# Editing an antibody against a polyhydroxyalkanoic acid system protein

The target is a polyhydroxyalkanoic acid system protein from Planctomycetia, possibly a single domain of it.

Target sequence: MIKRYSYQLLTAVADLQTEIYKHTKKPSMPKLLTAVEHSLGKESAKATLSSFMDEALQTYGDSVDDVQSQWNDYELEFSFKAMGMTVSGQLIVADDVVTVNGKIPFALSMFRGKIERTMEDALRKALQ

The binder is an antibody Fv with a heavy chain (HC) and a light chain (LC), each numbered sequentially.

Starting design: VH: QVQLQQSGAEVKKPGSSVKVSCKASGGNFVFSGISWVRQAPGQGLEWMGGITILPGTTNYAQKFQGRVTITADESTSTAYMELSSLRSEDTAVYYCAQGFLTPLRLGYWGKGTLVTVSS VL: SYVLTQPPSASGTPGQRVAISCSGSNSNLGRFDIHWYQQLPGAAPKLLIYSNNKRASGVPDRFSGSNSGTSASLAISRLQSEDEADYYCAAEDSSRNILVFGGGTKVTVL

Backbone model:
Amino acid sequence: MIKRYSYQLLTAVADLQTEIYKHTKKPSMPKLLTAVEHSLGKESAKATLSSFMDEALQTYGDSVDDVQSQWNDYELEFSFKAMGMTVSGQLIVADDVVTVNGKIPFALSMFRGKIERTMEDALRKALQ
Amino acid sequence: QVQLQQSGAEVKKPGSSVKVSCKASGGNFVFSGISWVRQAPGQGLEWMGGITILPGTTNYAQKFQGRVTITADESTSTAYMELSSLRSEDTAVYYCAQGFLTPLRLGYWGKGTLVTVSS
Amino acid sequence: SYVLTQPPSASGTPGQRVAISCSGSNSNLGRFDIHWYQQLPGAAPKLLIYSNNKRASGVPDRFSGSNSGTSASLAISRLQSEDEADYYCAAEDSSRNILVFGGGTKVTVL
């Protein structure tokens, strides 16, 4: 009797200590990945997306902190701070597709699919 | 350019409720936060509460907890504020205001909706 | 319930500098991001300064903000007649996801 309960208690304590360790480690930010097909060719798509991004900055620039964006050939690197966390990503322009990859705050991880669909819809409209 | 169009002025009796609408255009509603801020005649600004659209989370000022309900309809890009158990001191202009990913930094404002509560 | 206190009024002549203080219920104002809103007579509020010291789009550089950790301040240099308005500080409490406005300061240009 006493030996059995003591063993079970020691096992439960070890399991609890393991769970405390896991919960004290901050998980990495969830990743986004989406792609939108187009028929513009990469030069026209880049020009269109540059104008789209400029318009977004004009609309939302006062709502976020530390906005940065930089083109390198056909790759746009961007970042900003919102809700105290850095949001960052990369937009890659090819002749027939635009790919977006990025990181979002962990608190929004369950909405990843909705965020991706919303971005896809916005990009499709811009690239039409 | 975000624009916020609010519903028209209302006259209400004490003890009733009012629901004010705020339709957003020109931005992406999914990535927004909406706050409601009121201003009684000759008085300062008072934050009532807000909603962050993507998670759907609402937060209310303690003073209004239990009397205010903030909702949003993504299909119409419209936020709502309902204030119940109206009193004469609830007579004010009610503003909706919008931020990006947060209802706590308000870059775009509606023109306000006058709600008059008279006995 | 956190309270932000502003002077009820401030005044200056054209060309002068006017400063508006914003203090909290306790001395730990540095835990908040402080925003400033301008309200012209008969108009809706307008974001002026955000995140303590950053100017909103289209705001002249004669407007500046600061947060020392115990007090926040809005300064208007080279005061102009169109600066006559009400000014509100606001504390963003990200831990509770709430916003608190100060009582407002009426700036008069003499």

The target site spans helices (Phe52, Gln58 to Ser63, Leu108, Lys114, Ile115, Thr118, Ala122), strands (Phe80, Ala82) and loops (Val64 to Asp66, Met83, Phe111).

All structures and binding effects here are computed, not measured. Each round edits the best design so far, called the baseline.

## Round 1: HC Y108S

HC Tyr108 lies in CDR-H3. The starting design has no reliable pose, so its contacts are unknown. Is Y108S likely to reinforce the interaction with the target?

Result: No, it likely undermines it, and the baseline stays. The pose remains uncertain, so no contact explains the cost of losing the ring.

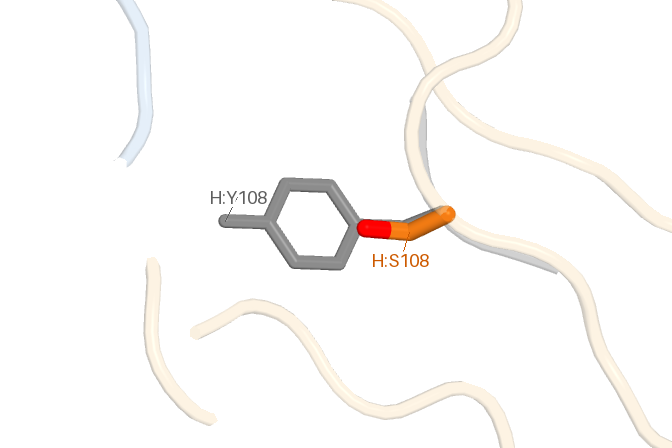
HC Y108S, with the old binder laid onto the new pose, the old side chain gray and the new one orange; target residues, blue in close-ups, are too distant to appear. The close-ups each come from a single predicted structure, whose polar contacts are dashed; the discussion ignores those that don't recur across predictions.

## Round 2: LC A56L

LC Ala56, in CDR-L2, likewise has no known contacts. Does the A56L variant show enhanced predicted affinity over the baseline?

Result: No, predicted affinity is diminished, and alanine stays. Leucine may be too bulky here, but without a dependable pose that is a guess.

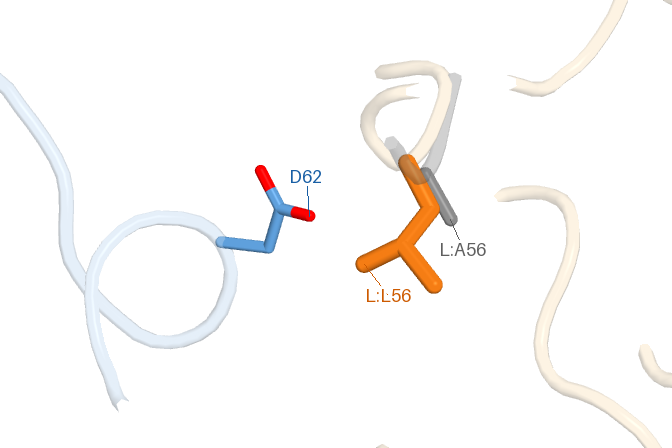
LC A56L near target Asp62, with the old binder laid onto the new pose.

## Round 3: LC D33N

LC Asp33 sits in CDR-L1, its partners also unknown. Is D33N expected to increase affinity?

Result: Yes, an increase is expected, and the edit joins the baseline. A pose can now be read, but Asn33 makes no persistent contact with the target. Removing a negative charge may ease the approach to a site bearing several aspartates, though the contacts do not establish this.

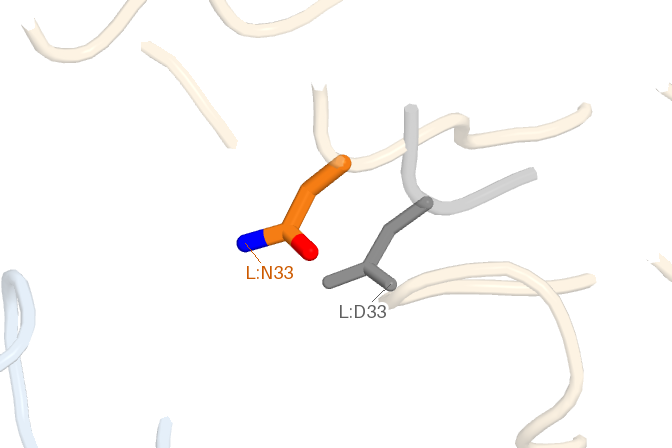
LC D33N, with no target residue near enough to draw.

## Round 4: HC N28F

HC Asn28, in CDR-H1, forms a backbone hydrogen bond with target Tyr60. How would you describe the predicted impact of N28F on binding?

Result: Strongly positive, and the edit is carried forward. Phe28 keeps the hydrogen bond and rests against target Tyr60, Thr118 and Ala122. The ring probably covers nonpolar surface that the small, polar asparagine leaves unused.

Elsewhere, HC Gln1 gains a backbone hydrogen bond to target Thr59, and HC Arg105 bonds to the backbone of target Asp62. HC Phe31 leaves target Met119, and HC Phe100 loses its backbone bond to target Ser63.

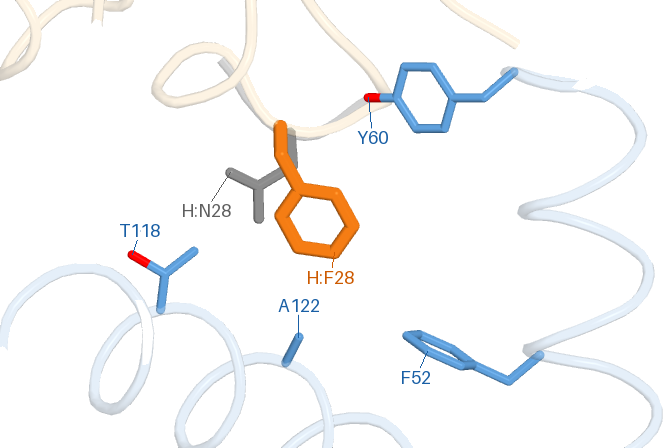
HC N28F with target Phe52, Tyr60, Thr118 and Ala122.

## Round 5: HC F28A

HC Phe28 has that backbone bond and lies against target Tyr60, Thr118 and Ala122. Is the F28A variant predicted to bind more tightly or more loosely than the baseline?

Result: Much more loosely, by prediction, so phenylalanine stays. Ala28 retains the backbone bond but none of the packing. Asparagine, phenylalanine and alanine all make that bond, which suggests that the ring's packing sets them apart.

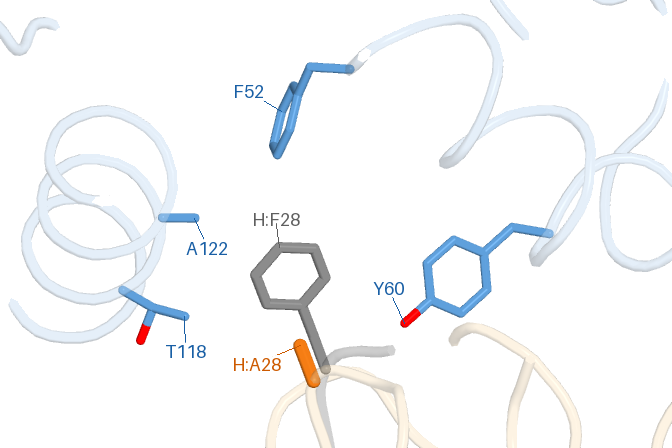
HC F28A with target Phe52, Tyr60, Thr118 and Ala122.

## Round 6: LC A56Y

In the baseline, LC Ala56 only grazes target Asp62. Is A56Y likely to reinforce the interaction?

Result: No, it likely undermines it severely, and the edit is dropped. Tyr56 presses against Asp62, but LC Ser51 loses its hydrogen bond to target Asp65. Leucine also fares worse than alanine here, so bulk may disturb how CDR-L2 sits. An added contact can cost a better one nearby.

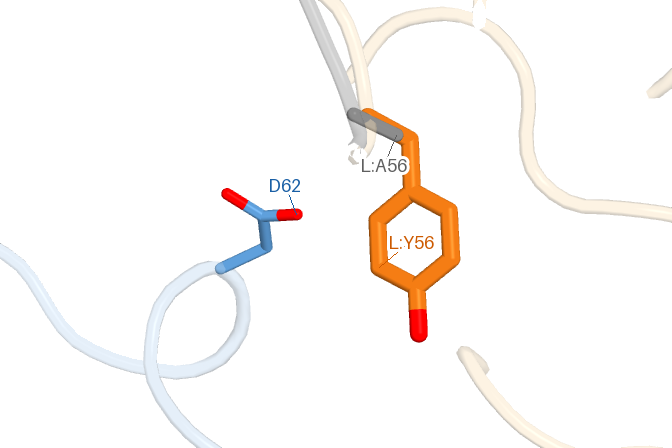
LC A56Y with target Asp62.

## Round 7: HC R105F and LC Y50E

HC Arg105, in CDR-H3, hydrogen-bonds to the backbone of target Asp62 and Ser63, leans on Ser63 and forms a salt bridge with Asp65. LC Tyr50, a framework residue, lies against target Asp62. Does the variant with R105F and Y50E show enhanced predicted affinity?

Result: No, predicted affinity is greatly diminished, and neither edit is kept. The design no longer has a reliable pose. Phenylalanine cannot replace arginine's charge or hydrogen bonds, and glutamate may repel Asp62. Either edit, or both, could be responsible.

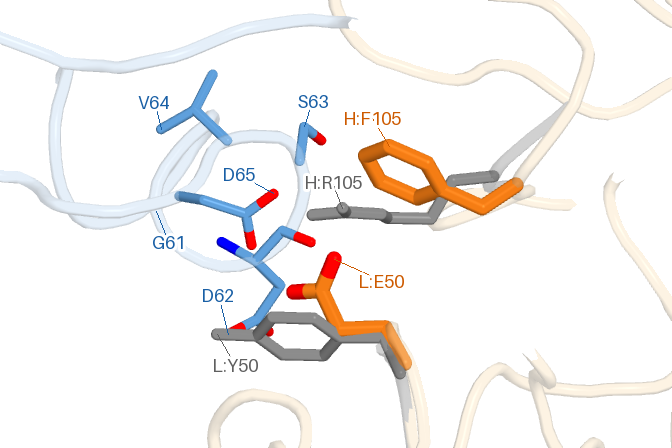
HC R105F and LC Y50E, laid onto the earlier pose, with target Gly61 through Asp65.

## Round 8: HC L54W

HC Leu54, in CDR-H2, nestles against target Phe111 and Ile115. Is L54W expected to increase affinity?

Result: No, a large decrease is expected, and leucine stays. The pose becomes uncertain. Tryptophan is hydrophobic too, but its broad, rigid rings probably do not fit the space that leucine occupies.

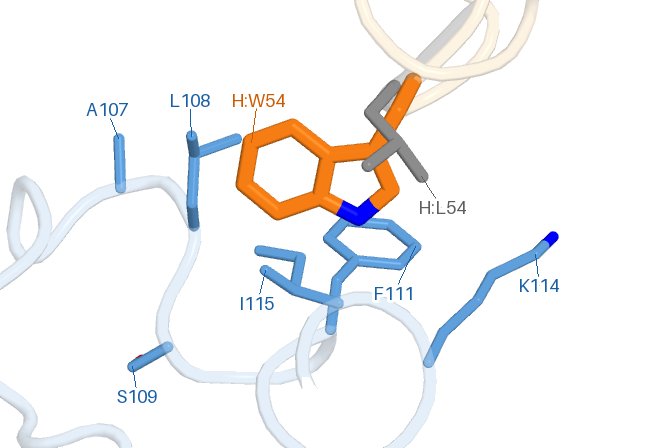
HC L54W, laid onto the earlier pose, with target residues including Leu108, Phe111, Lys114 and Ile115.

## Round 9: HC T102S and HC G107R

Both positions are in CDR-H3. HC Thr102 touches target Met83, while HC Gly107 has no lasting target contact. How would you describe the impact of T102S with G107R on binding?

Result: Positive, most likely, and both edits enter the baseline. Arg107 lies against target Asp62 and forms a salt bridge with it. Ser102 holds no steady contact, and HC Phe100 moves off target Ser63. The new charge pair is a plausible explanation, but neither edit is tested alone, so the credit cannot be assigned.

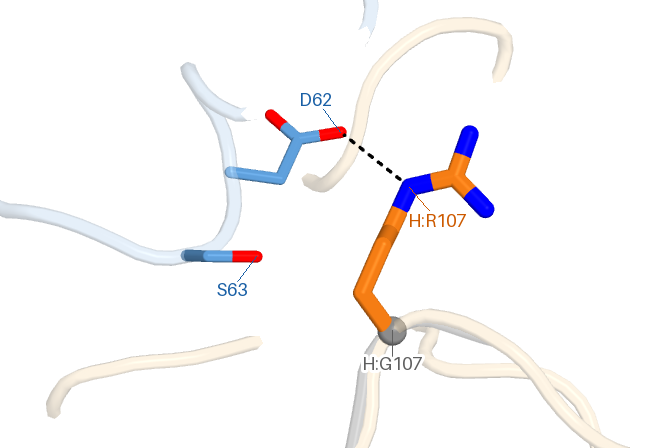
HC G107R with target Asp62 and Ser63, the old binder laid onto the new pose.

## Round 10: LC N97H

LC Asn97, in CDR-L3, makes no consistent contact with the target. Is the N97H variant predicted to bind more tightly or more loosely than the baseline?

Result: Neither; it is predicted to bind about as well, and the baseline is unchanged. His97 also finds no stable partner, which probably explains why the swap matters so little.

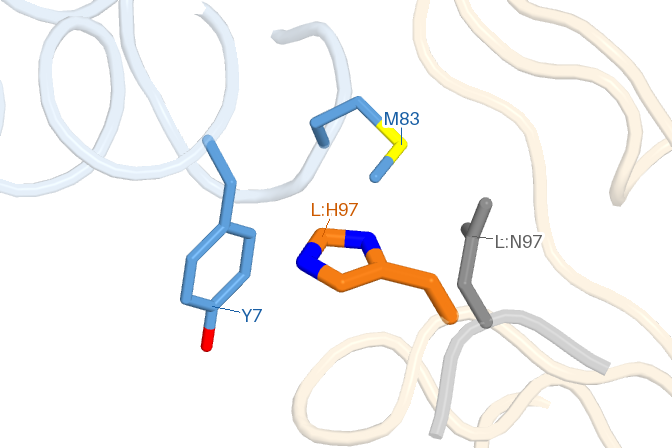
LC N97H with target Tyr7 and Met83.

## Round 11: LC Y50L

LC Tyr50 rests on target Asp62. Is Y50L likely to reinforce the interaction?

Result: No, it likely undermines it badly, so tyrosine stays. Leu50 still touches Asp62, but HC Arg105 loses its hydrogen bonds to the backbone of target Asp62 and Val64, and HC Leu101 leaves target Met83. The tyrosine ring may brace CDR-H3 from the other chain, a job that neither leucine nor glutamate would be suited to.

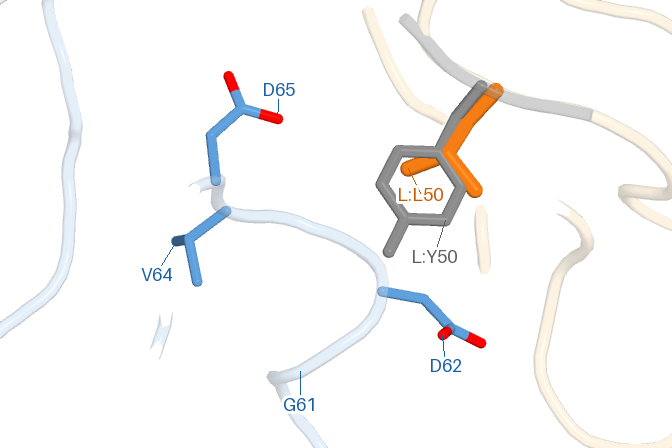
LC Y50L with target Gly61, Asp62, Val64 and Asp65.

## Round 12: HC Y108L

HC Tyr108 now lies against target Thr59 and hydrogen-bonds to its backbone. Does the Y108L variant show enhanced predicted affinity?

Result: No, predicted affinity is sharply diminished, and the edit is discarded. No dependable pose remains. Leucine lacks the hydroxyl, while serine, tried in round 1, has a hydroxyl but little reach. The position appears to need tyrosine's combination of a ring and a hydroxyl at its tip.

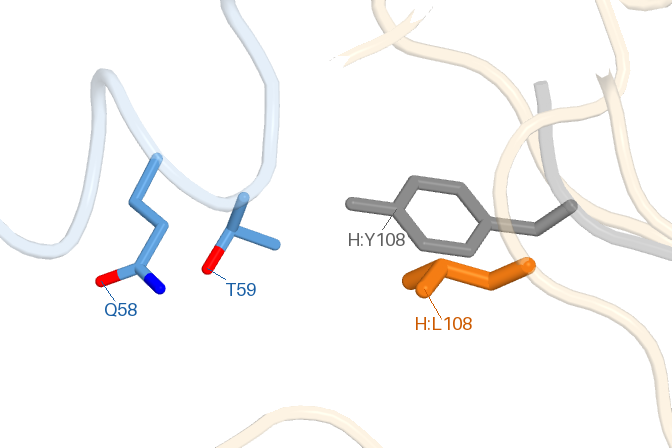
HC Y108L with target Gln58 and Thr59.

## Round 13: HC P55M

HC Pro55, in CDR-H2, touches target Phe111. Is P55M expected to increase affinity?

Result: Yes, an increase is expected, and the edit joins the baseline. Met55 keeps the contact with Phe111 and also reaches target Leu108. A long, flexible, nonpolar side chain probably covers this hydrophobic patch better than compact proline. The predicted gain comes despite the loss of a salt bridge between LC Lys54 and target Asp66.

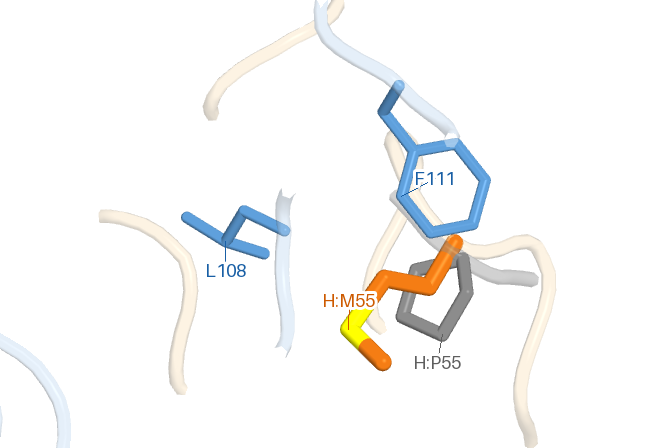
HC P55M with target Leu108 and Phe111.

## Round 14: HC F28G and HC R105K

HC Phe28 contacts target Phe52, Tyr60 and Ala122, with its backbone bonded to Tyr60. HC Arg105 bonds to the backbone of target Asp62 and Val64, leans on Ser63 and pairs with Asp65. How would you describe the impact of F28G with R105K on binding?

Result: Very negative, most likely, and both edits are dropped. Gly28 only brushes Tyr60, and HC Gly27 takes over the backbone bond. Lys105 scarcely reaches Ser63 and makes none of arginine's polar contacts. HC Phe100 shifts from target Ala82 to Ser63.

Lysine keeps the charge but lacks the guanidinium group that can bond to several partners at once. Still, round 5 suggests that losing the ring at position 28 could explain a large drop by itself, so lysine's share is unknown.

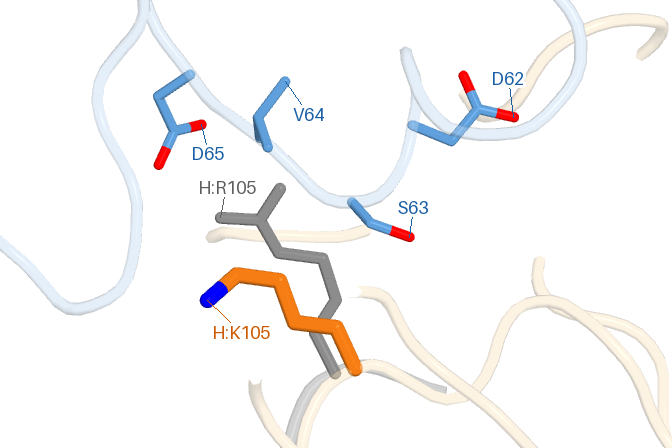
HC R105K with target Asp62, Ser63, Val64 and Asp65.

## The resulting design

The best design is the baseline from round 13, carrying LC D33N and HC N28F, P55M, T102S and G107R. It has a confidently modelled interface and is predicted to bind far better than the start.

Final design: VH: QVQLQQSGAEVKKPGSSVKVSCKASGGFFVFSGISWVRQAPGQGLEWMGGITILMGTTNYAQKFQGRVTITADESTSTAYMELSSLRSEDTAVYYCAQGFLSPLRLRYWGKGTLVTVSS VL: SYVLTQPPSASGTPGQRVAISCSGSNSNLGRFNIHWYQQLPGAAPKLLIYSNNKRASGVPDRFSGSNSGTSASLAISRLQSEDEADYYCAAEDSSRNILVFGGGTKVTVL

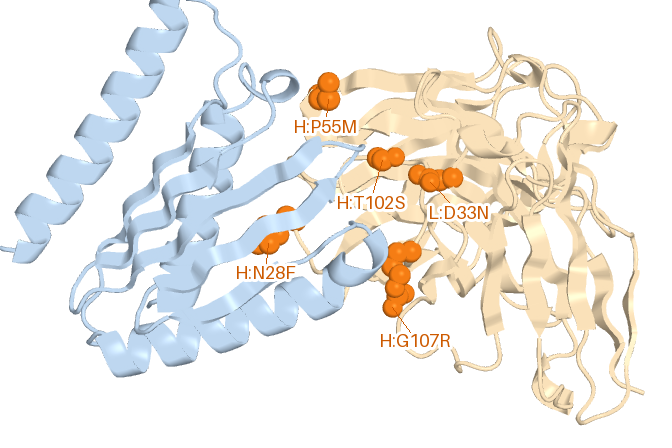
The whole final complex, with the target pale blue, the binder pale orange and side chains that differ from the start as orange spheres.

## What this target wants from a binder

On the nonpolar surfaces, the predictions favor well-fitted hydrophobic side chains. These are phenylalanine at HC 28 against target Phe52, Tyr60 and Ala122, leucine at HC 54 against Phe111 and Ile115, and methionine at HC 55 against Leu108 and Phe111. Several unedited residues extend the modelled interface. HC Val30 and Phe31 meet the helix bearing target Thr118, HC Phe100 contacts target Tyr60, Val64, Phe80 and Ala82, and HC Leu101 touches target Met83. HC Glu74 adds a salt bridge with target Lys114.

Around target Asp62 and Asp65, the predictions favor positive charge and hydrogen bonding. HC Arg105 and Arg107 supply these, though neither is tested alone, alongside LC Ser51, Lys54 and Ser57. Tyrosine is preferred at LC 50, beside target Asp62, and at HC 108, beside target Thr59. Neutral asparagine is favored over aspartate at LC 33.

The predictions argue against shrinking HC 28, replacing either of those tyrosines, putting tryptophan at HC 54 or adding bulk at LC 56.